# Nanobody substitutions against a bacterial cytotoxin

The target is a bacterial cytotoxin, with this sequence: MKIVRTDAFKKDFEKLPKTIQEKFEKKIILFISNIKHPSLRVKKMKGHKNRWEASIDMFYRFTFEIHQDFYLFRRIGPHDDVLKRL

Starting nanobody (numbered sequentially, not by an antibody scheme): QVQLQESGGGLVQAGGSLRLSCAASAALSDFSVIGWYRQAPGKERAAAAAARYDGSTYAADSVKGRFTISRDNAKNTVYLQMNSLKPEDTAVYYCAAEDRDNDDLRYWGQGTQVTVSS

Backbone model:
């Protein structure tokens, strides 16, 4: 399954602390191999048909959509920022 | 099992200050991140502030410039200094941490009530 990143996601990512960027790269390997892995804490966001969140750590998240042939990564950042900007 | 215990909550007038403490039963270096969530009446629990192992800190936009997080590694304690408090800061404040070696393990305190009167 292919990963597509929005322009907003790319800009969000550049603002992250370097250590969060590095942890995300490790989490993406896990995401591709097993999206149900407990450490990812994937859950569907209330009030949206196709919006999901996953954890980088307890305070940083990313959001995505699930499509037939790809995942669309939409936003990444601190918990409150991501929840505001879906 | 790691335990987190909050203290320092209470009633304060708007514009006032409080300092919350979170004492951990383990060294702070055992956590990749430790910080504070809060839950206001009728709302979902939301991140407020955190300190990471690498020394970086996070604060939500709603508290930025007013809340400062700090650590005392010798006492295994994290502090949240809350200044210029507003009635919308009224919430139960929870200490929260993620294990450094196993990020499936997250720890929560029992919470401390902060009430800001107008």
């Amino acid at each position: 399954m292919k990963i597509v990143r929005t322009d907003a996601f790319k800009k969000d990512f550049e603002k992250l602390p370097k250590t969060i960027q590095e942890k995300f790269e490790k989490k993406i390997i896990l995401f591709i191999s097993n999206i149900k892995h407990p450490s990812l804490r994937v859950k569907k966001m209330k009030g949206h048909k196709n919006r999901w969140e996953a954890s980088i750590d307890m305070f940083y998240r990313f959001t995505f959509e699930i499509h037939q042939d790809f995942y669309l990564f939409r936003r990444i950042g601190p918990h409150d920022d991501v929840l505001k900007r879906l | 099992q790691v335990q987190l215990q909050e203290s320092g909550g209470g009633l304060v007038q708007a514009g006032g200050s409080l300092r919350l403490s979170c004492a951990a039963s383990a060294a702070l270096s055992d956590f990749s991140v430790i910080g504070w969530y809060r839950q206001a009446p009728g709302k979902e629990r939301a991140a407020a502030a955190a300190a990471r192992y690498d020394g970086s800190t996070y604060a939500a936009d709603s508290v930025k410039g007013r809340f400062t997080i700090s650590r005392d590694n010798a006492k295994n304690t994290v502090y949240l200094q809350m200044n210029s408090l507003k009635p919308e800061d009224t919430a139960v404040y929870y200490c929260a941490a993620e294990d450094r070696d196993n990020d499936d393990l997250r720890y929560w305190g029992q919470g401390t009530q902060v009430t800001v009167s107008s």

The structures and binding effects described here, however plausible, are computed rather than measured.

## Trial 1: R52W

Introduced into the binder, R52W improves predicted affinity. In CDR2, arginine lies against target I20 and forms a salt bridge with D57. Tryptophan keeps I20, hydrogen bonds to D57 and also reaches T19, F59 and Y60, so broader packing probably outweighs the lost charge pair. Meanwhile, target K23 trades its salt bridge with binder D103 for a hydrogen bond with binder S32. The variant becomes the parent sequence, the baseline for further substitutions.

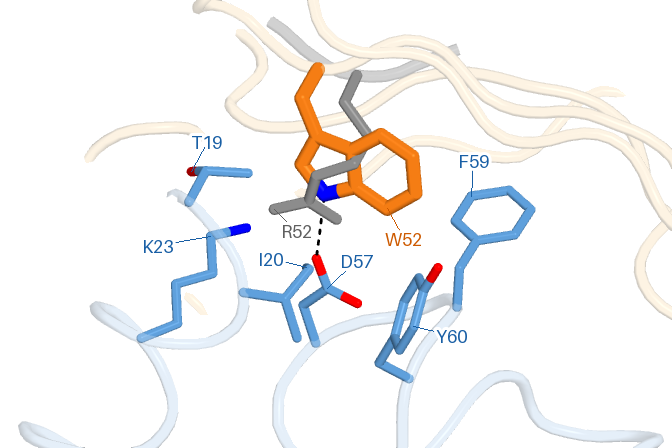
R52W beside target T19, I20, D57, F59 and Y60, with the old side chain gray, the new one orange and target residues blue. Throughout, dashed lines are the polar contacts of just the one model drawn; some don't hold up in repeat predictions, and the text doesn't count them.

## Trial 2: D54N+R106K+Y107V

The binder with D54N+R106K+Y107V is predicted to underperform the parent sequence by a wide margin. In the parent, CDR2's D54 rests on target T19, while CDR3's Y107 only grazes M58. Binder R106 hydrogen bonds to target S55 and the D57 backbone, which lysine may be unable to reproduce. The variant has no reliable modelled pose, so the cause remains open.

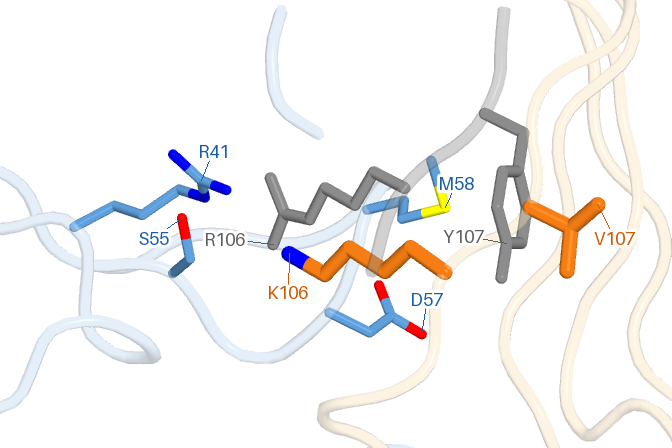
R106K and Y107V near target R41, S55, D57 and M58.

## Trial 3: W52F

Set against the parent sequence, W52F is computed to bind worse. Phenylalanine is still aromatic, but it is smaller and lacks the ring NH that can donate a hydrogen bond to target D57. Either difference could matter, though no dependable pose emerges to show which. The binder keeps W52.

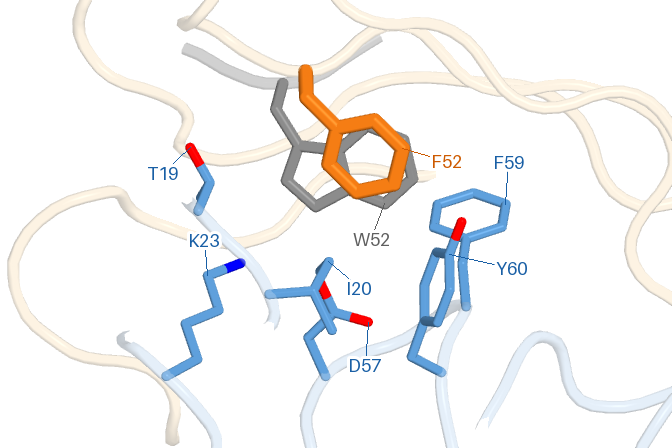
W52F among target T19, I20, D57, F59 and Y60.

## Trial 4: G35F+E98R+R106H

For the G35F+E98R+R106H variant, predicted binding deteriorates sharply. The substitutions add a ring where CDR1 skirts target F59, reverse the charge of a CDR3 residue that hydrogen bonds to the target's M58 backbone, and shorten binder R106. Each could be disruptive, but the complex is too uncertain to tell them apart. None is kept.

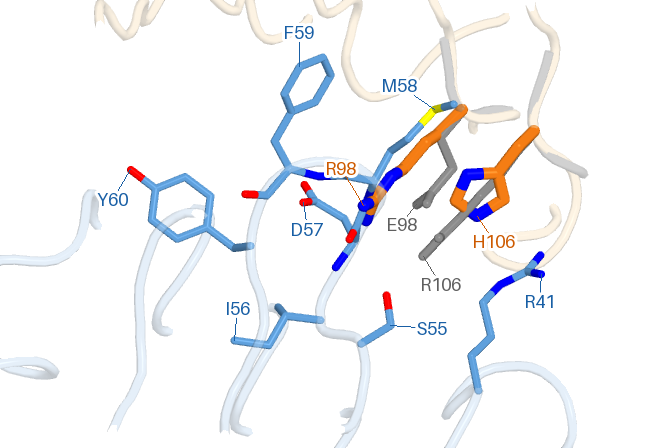
E98R and R106H laid onto the parent's pose, near target R41, S55, D57, M58 and F59.

## Trial 5: V33T

Put simply, V33T is expected to make this binder stick less tightly. Valine in CDR1 packs against target F59. Threonine keeps that contact and adds hydrogen bonds to target K23 and D57, so the contacts alone do not explain the loss. Stripping water from a hydroxyl beside an aromatic ring may cost more than those bonds return. V33 stays.

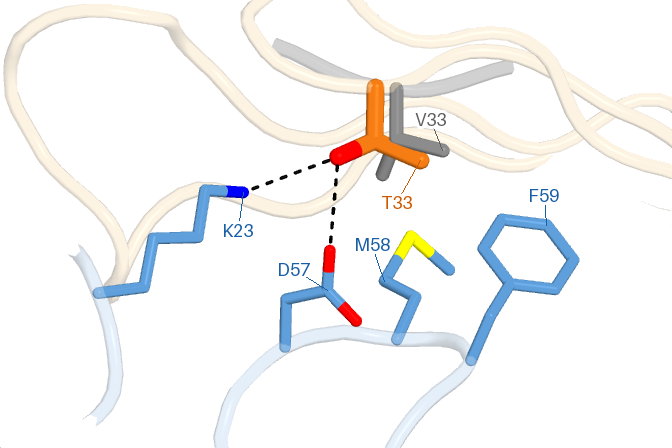
V33T beside target K23, D57, M58 and F59.

## Trial 6: S56L+R100S+D103P

Together, S56L+R100S+D103P give a higher predicted affinity. In CDR2, serine only brushes target P17 and T19, whereas leucine packs against both and against I20. In CDR3, position 100 has no lasting target contact either way, and proline at 103 exchanges a salt bridge with target K27 for packing on S39. Binder W52 also gains packing with target D57, and binder D104 with P38.

Leucine covering a largely nonpolar patch is an attractive explanation, but no substitution is tested alone. All three enter the parent sequence.

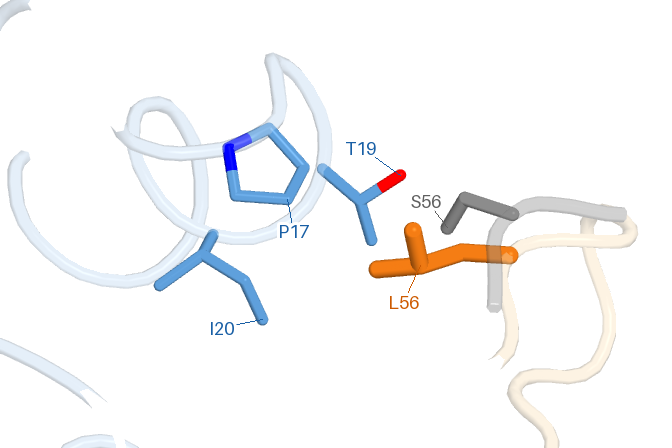
S56L next to target P17, T19 and I20.

## Trial 7: G35A+W52S+A96V

The binder carrying G35A+W52S+A96V falls far short of the parent sequence in predicted binding, and it cannot be placed with confidence. Serine removes the ring that spans target I20, D57, F59 and Y60, a likely cost given W52F. The larger side chains at binder positions 35 and 96 could also crowd target F59 and M58, respectively. The set is dropped.

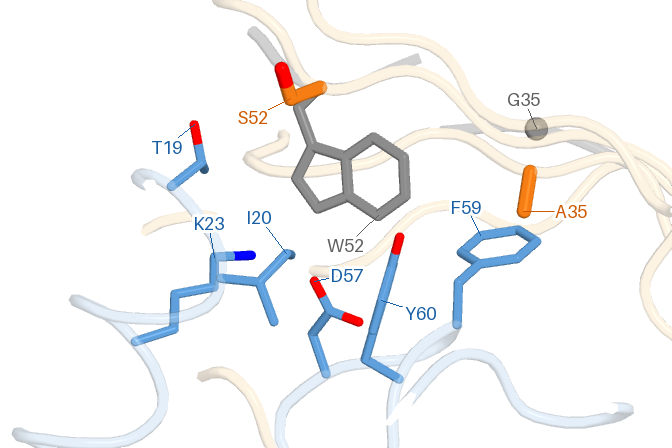
W52S and G35A laid onto the parent's pose, near target I20, D57, F59 and Y60.

## Trial 8: L56S+S100R+R106E

Compared with the parent sequence, L56S+S100R+R106E is predicted to be much worse. Binder R106 sits near the positive target residues R41 and R61. Glutamate replaces that like-charge pairing with a salt bridge to R41, but loses the hydrogen bonds to target S55 and the D57 backbone. Serine 56 gives up leucine's packing, and position 100 stays out of steady contact.

Binder E98 gains a salt bridge with target K23, while binder D54 and P103 lose packing. The new charge pairs apparently cannot cover the losses, and the parent stands.

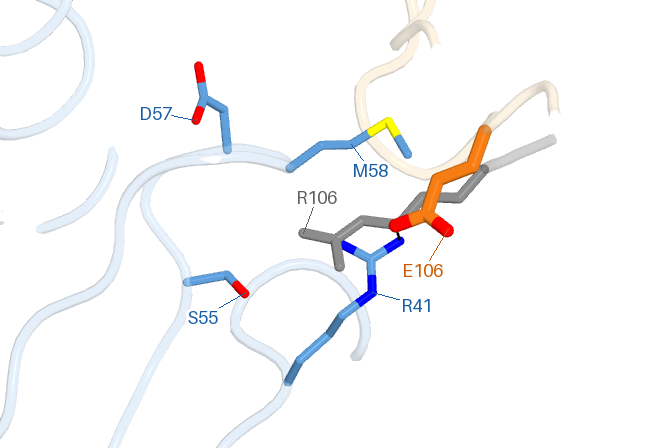
R106E near target R41, S55, D57 and M58.

## Trial 9: A50I+Y58F+P103N

With A50I+Y58F+P103N, binding probably deteriorates severely. In the parent, binder A50 lies against target F59, binder Y58 against P78 and binder P103 against S39. Isoleucine may be too large for alanine's place, while the other substitutions remove a hydroxyl and loosen CDR3. Without a trustworthy pose these remain guesses, and nothing carries forward.

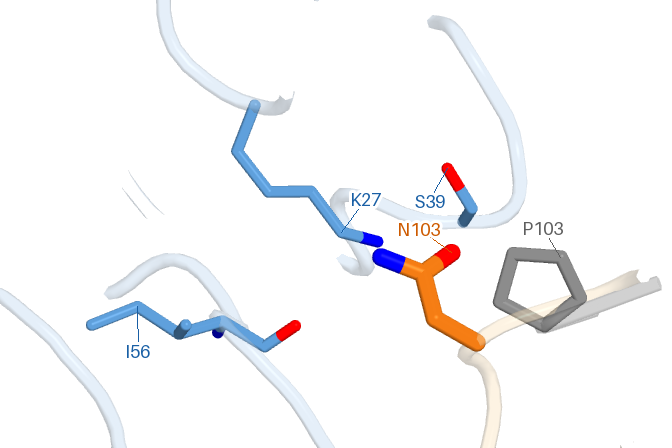
P103N laid onto the parent's pose, near target K27, S39 and I56.

## Trial 10: S32E+A97F+R106W

In short, S32E+A97F+R106W is predicted to make the binder hold on far less tightly. Glutamate replaces the CDR1 serine that hydrogen bonds to target K23, and large rings replace two CDR3 residues near target M58. Crowding or the loss of arginine's hydrogen bonds could be responsible, but the modelling yields no credible complex. The parent is unchanged.

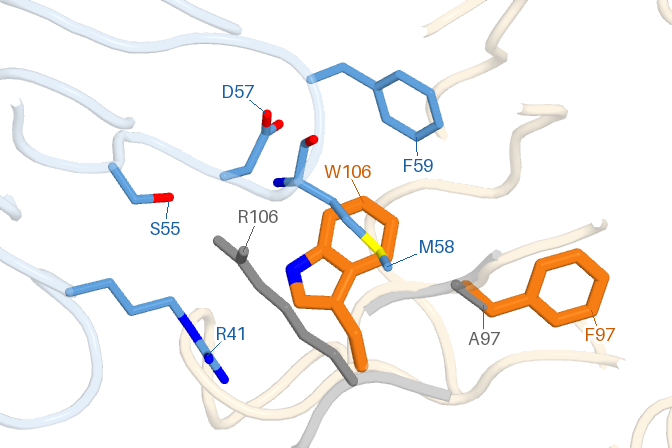
R106W and A97F laid onto the parent's pose, near target R41, S55, D57 and M58.

## Trial 11: Y53S

Introducing Y53S leaves predicted affinity about the same. Neither tyrosine nor serine at this CDR2 position touches the target consistently, which probably explains why the ring is dispensable. Neighbouring binder W52 picks up packing on target T19 without a clear benefit. The parent keeps Y53.

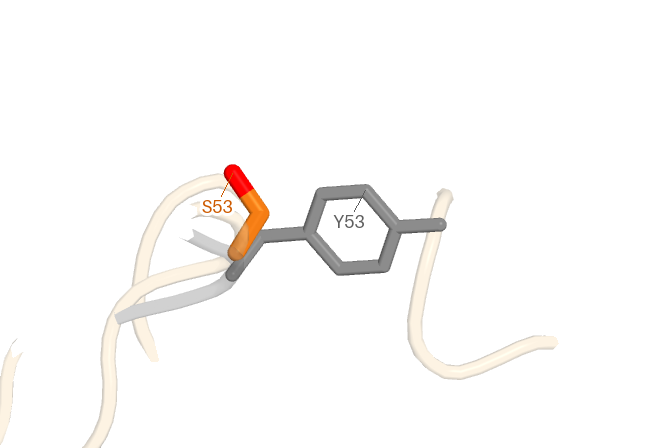
Y53S, with no target residue close enough to draw.

## Trial 12: G35A+Y58F+Y107T

The binder with G35A+Y58F+Y107T is expected to underperform the parent sequence badly, and its pose is unresolved. Binder G35 and Y107 make only glancing contact with target F59 and M58, respectively, while binder Y58 rests on P78. Each of these positions has changed in an earlier unfavorable combination, but none has been isolated. The parent retains all three residues.

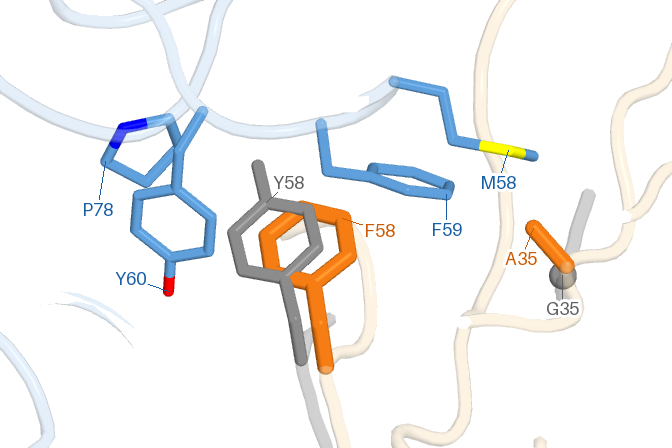
Y58F and G35A near target M58, F59, Y60 and P78.

## Trial 13: L56S+P103D+R106E

Relative to the parent sequence, L56S+P103D+R106E comes out much worse in predicted binding. Aspartate 103 restores the salt bridge with target K27 and a backbone hydrogen bond to R41, and glutamate 106 also pairs with R41. However, leucine's packing and arginine's hydrogen bonds disappear, as do binder D54's hydrogen bond to target T19 and binder A96's packing on M58.

As in trial 8, added salt bridges do not appear to compensate. Both variants contain L56S and R106E, so their effects cannot be separated, and neither is adopted.

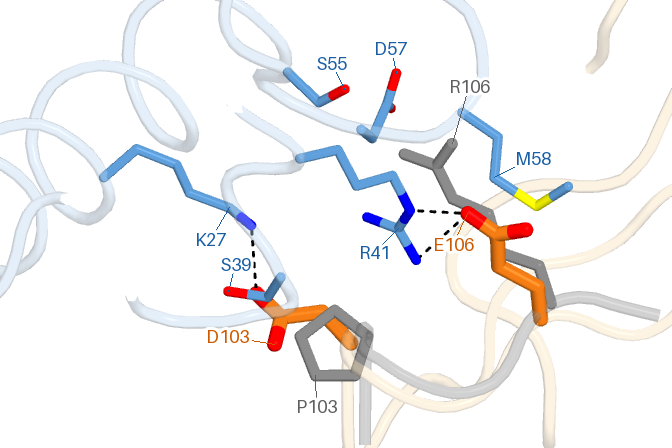
R106E and P103D near target K27, S39, R41, S55 and D57.

## Trial 14: D54N

For the D54N variant, binding probably weakens. Asparagine preserves the hydrogen bond to target T19, but neither it nor binder L56 packs on that residue any longer. A charged carboxylate may accept the threonine's hydrogen bond more strongly and hold CDR2 closer. This loss could account for part of the larger one in trial 2. D54 stays.

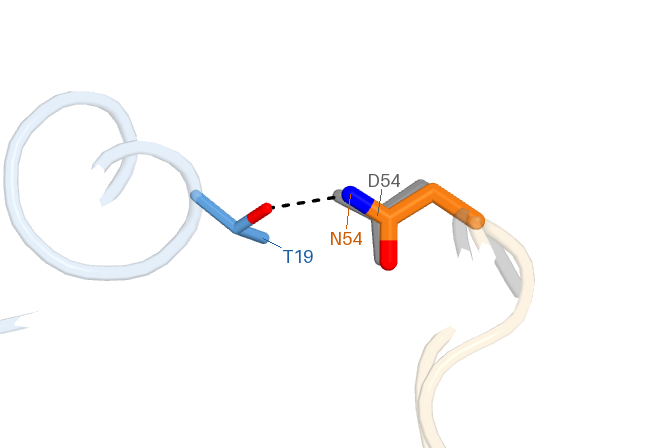
D54N beside target T19.

## Trial 15: G35W

Put plainly, G35W is predicted to loosen the binder's grip greatly, leaving no convincing pose. Glycine lies at the edge of target F59, and its lack of a side chain may leave the space that ring needs. Tryptophan could fill that space or disturb the nanobody's fold. The large losses in combinations containing G35A or G35F fit this reading without proving it. G35 is retained.

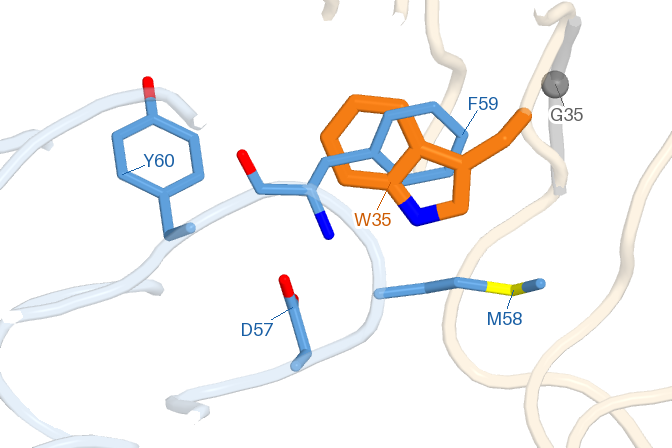
G35W laid onto the parent's pose, near target D57, M58, F59 and Y60.

## Trial 16: D104E

Placed in CDR3, D104E raises predicted affinity. Glutamate keeps the packing on target P38 and S39 and the backbone hydrogen bond to R41, but loses aspartate's hydrogen bond to the S39 backbone. Elsewhere, binder V33 gains packing on target D57, and binder W52 on T19. The longer side chain may let the binder settle more snugly, though the local contacts show no obvious gain. D104E joins the parent sequence.

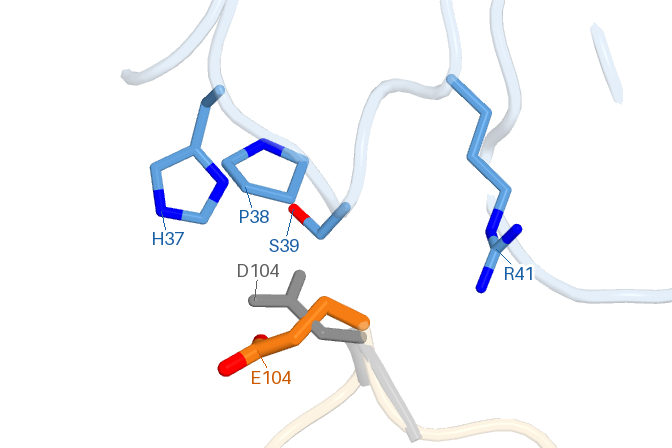
D104E beside target H37, P38, S39 and R41.

## Trial 17: S32T+D54Q+R106K

The binder with S32T+D54Q+R106K trails the parent sequence by far in predicted binding. Threonine 32 loses the hydrogen bond to target K23, and glutamine 54 scarcely reaches target T19, on which binder W52 and L56 also stop packing. Lysine 106 remains near the like charge of target R41 but lacks arginine's hydrogen bonds to S55 and D57. These chemically mild substitutions each remove a polar contact, and the losses may add up. None is kept.

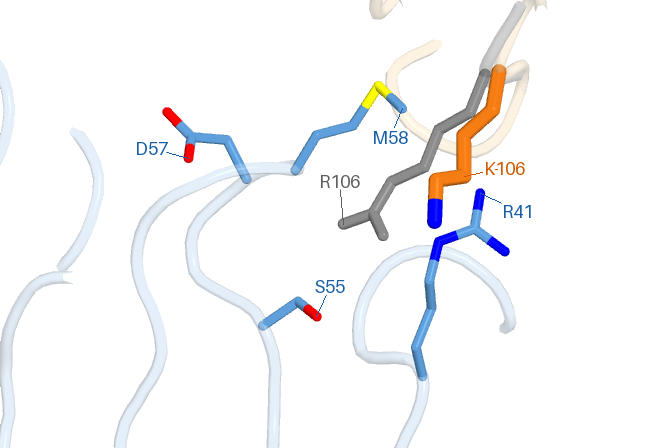
R106K near target R41, S55, D57 and M58.

## Trial 18: D101G

Against the parent sequence, D101G is predicted to bind about equally well. This CDR3 position makes no sustained target contact as aspartate or glycine, so its side chain probably contributes little. The parent keeps D101.

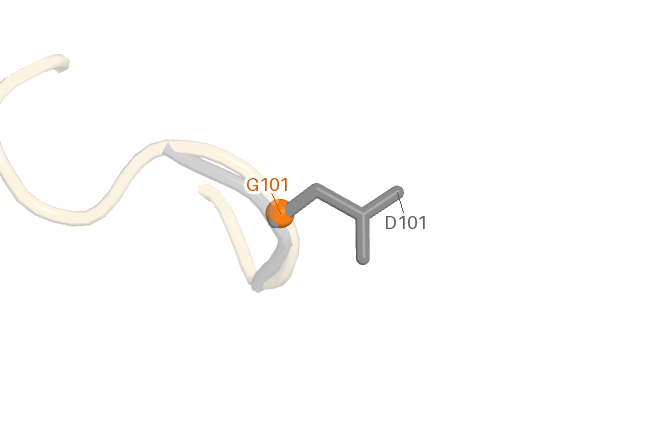
D101G, with no target residue near enough to show.

## The resulting design

The best design overall carries R52W+S56L+R100S+D103P+D104E. It has a confidently modelled interface and is predicted to bind far better than the starting nanobody.

Final sequence: QVQLQESGGGLVQAGGSLRLSCAASAALSDFSVIGWYRQAPGKERAAAAAAWYDGLTYAADSVKGRFTISRDNAKNTVYLQMNSLKPEDTAVYYCAAEDSDNPELRYWGQGTQVTVSS

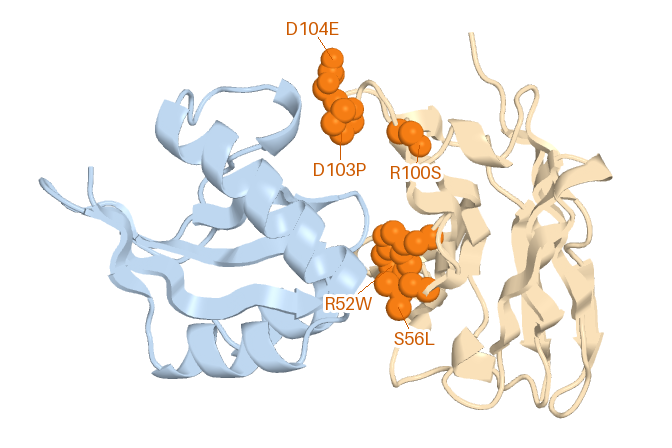
The whole final complex, with the target pale blue, the binder pale orange and side chains that differ from the start as orange spheres.

## What the predictions favor

The modelled interface centers on target D57, M58 and F59. Binder V33, Y37, A47 and A50 surround F59, while binder A96, E98, R106 and W108 pack against M58. Here the predictions favor nonpolar valine over threonine at 33, and glycine over tryptophan at 35.

In CDR2, they favor tryptophan at 52, which combines broad packing with a hydrogen bond to target D57, and aspartate at 54 facing target T19. Leucine at 56 covers target P17, T19 and I20, although its benefit is seen only in combination.

In CDR3, glutamate is preferred to aspartate at 104, beside P103 on the target's P38–S39 stretch. Arginine at 106 appears worth keeping for its hydrogen bonds despite the nearby positive charges, though it is never changed alone. Binder positions 53 and 101 tolerate the smaller residues tried.

The predictions argue against adding bulk at 35, shrinking the ring at 52, neutralizing 54, or giving up packing and existing hydrogen bonds for new salt bridges.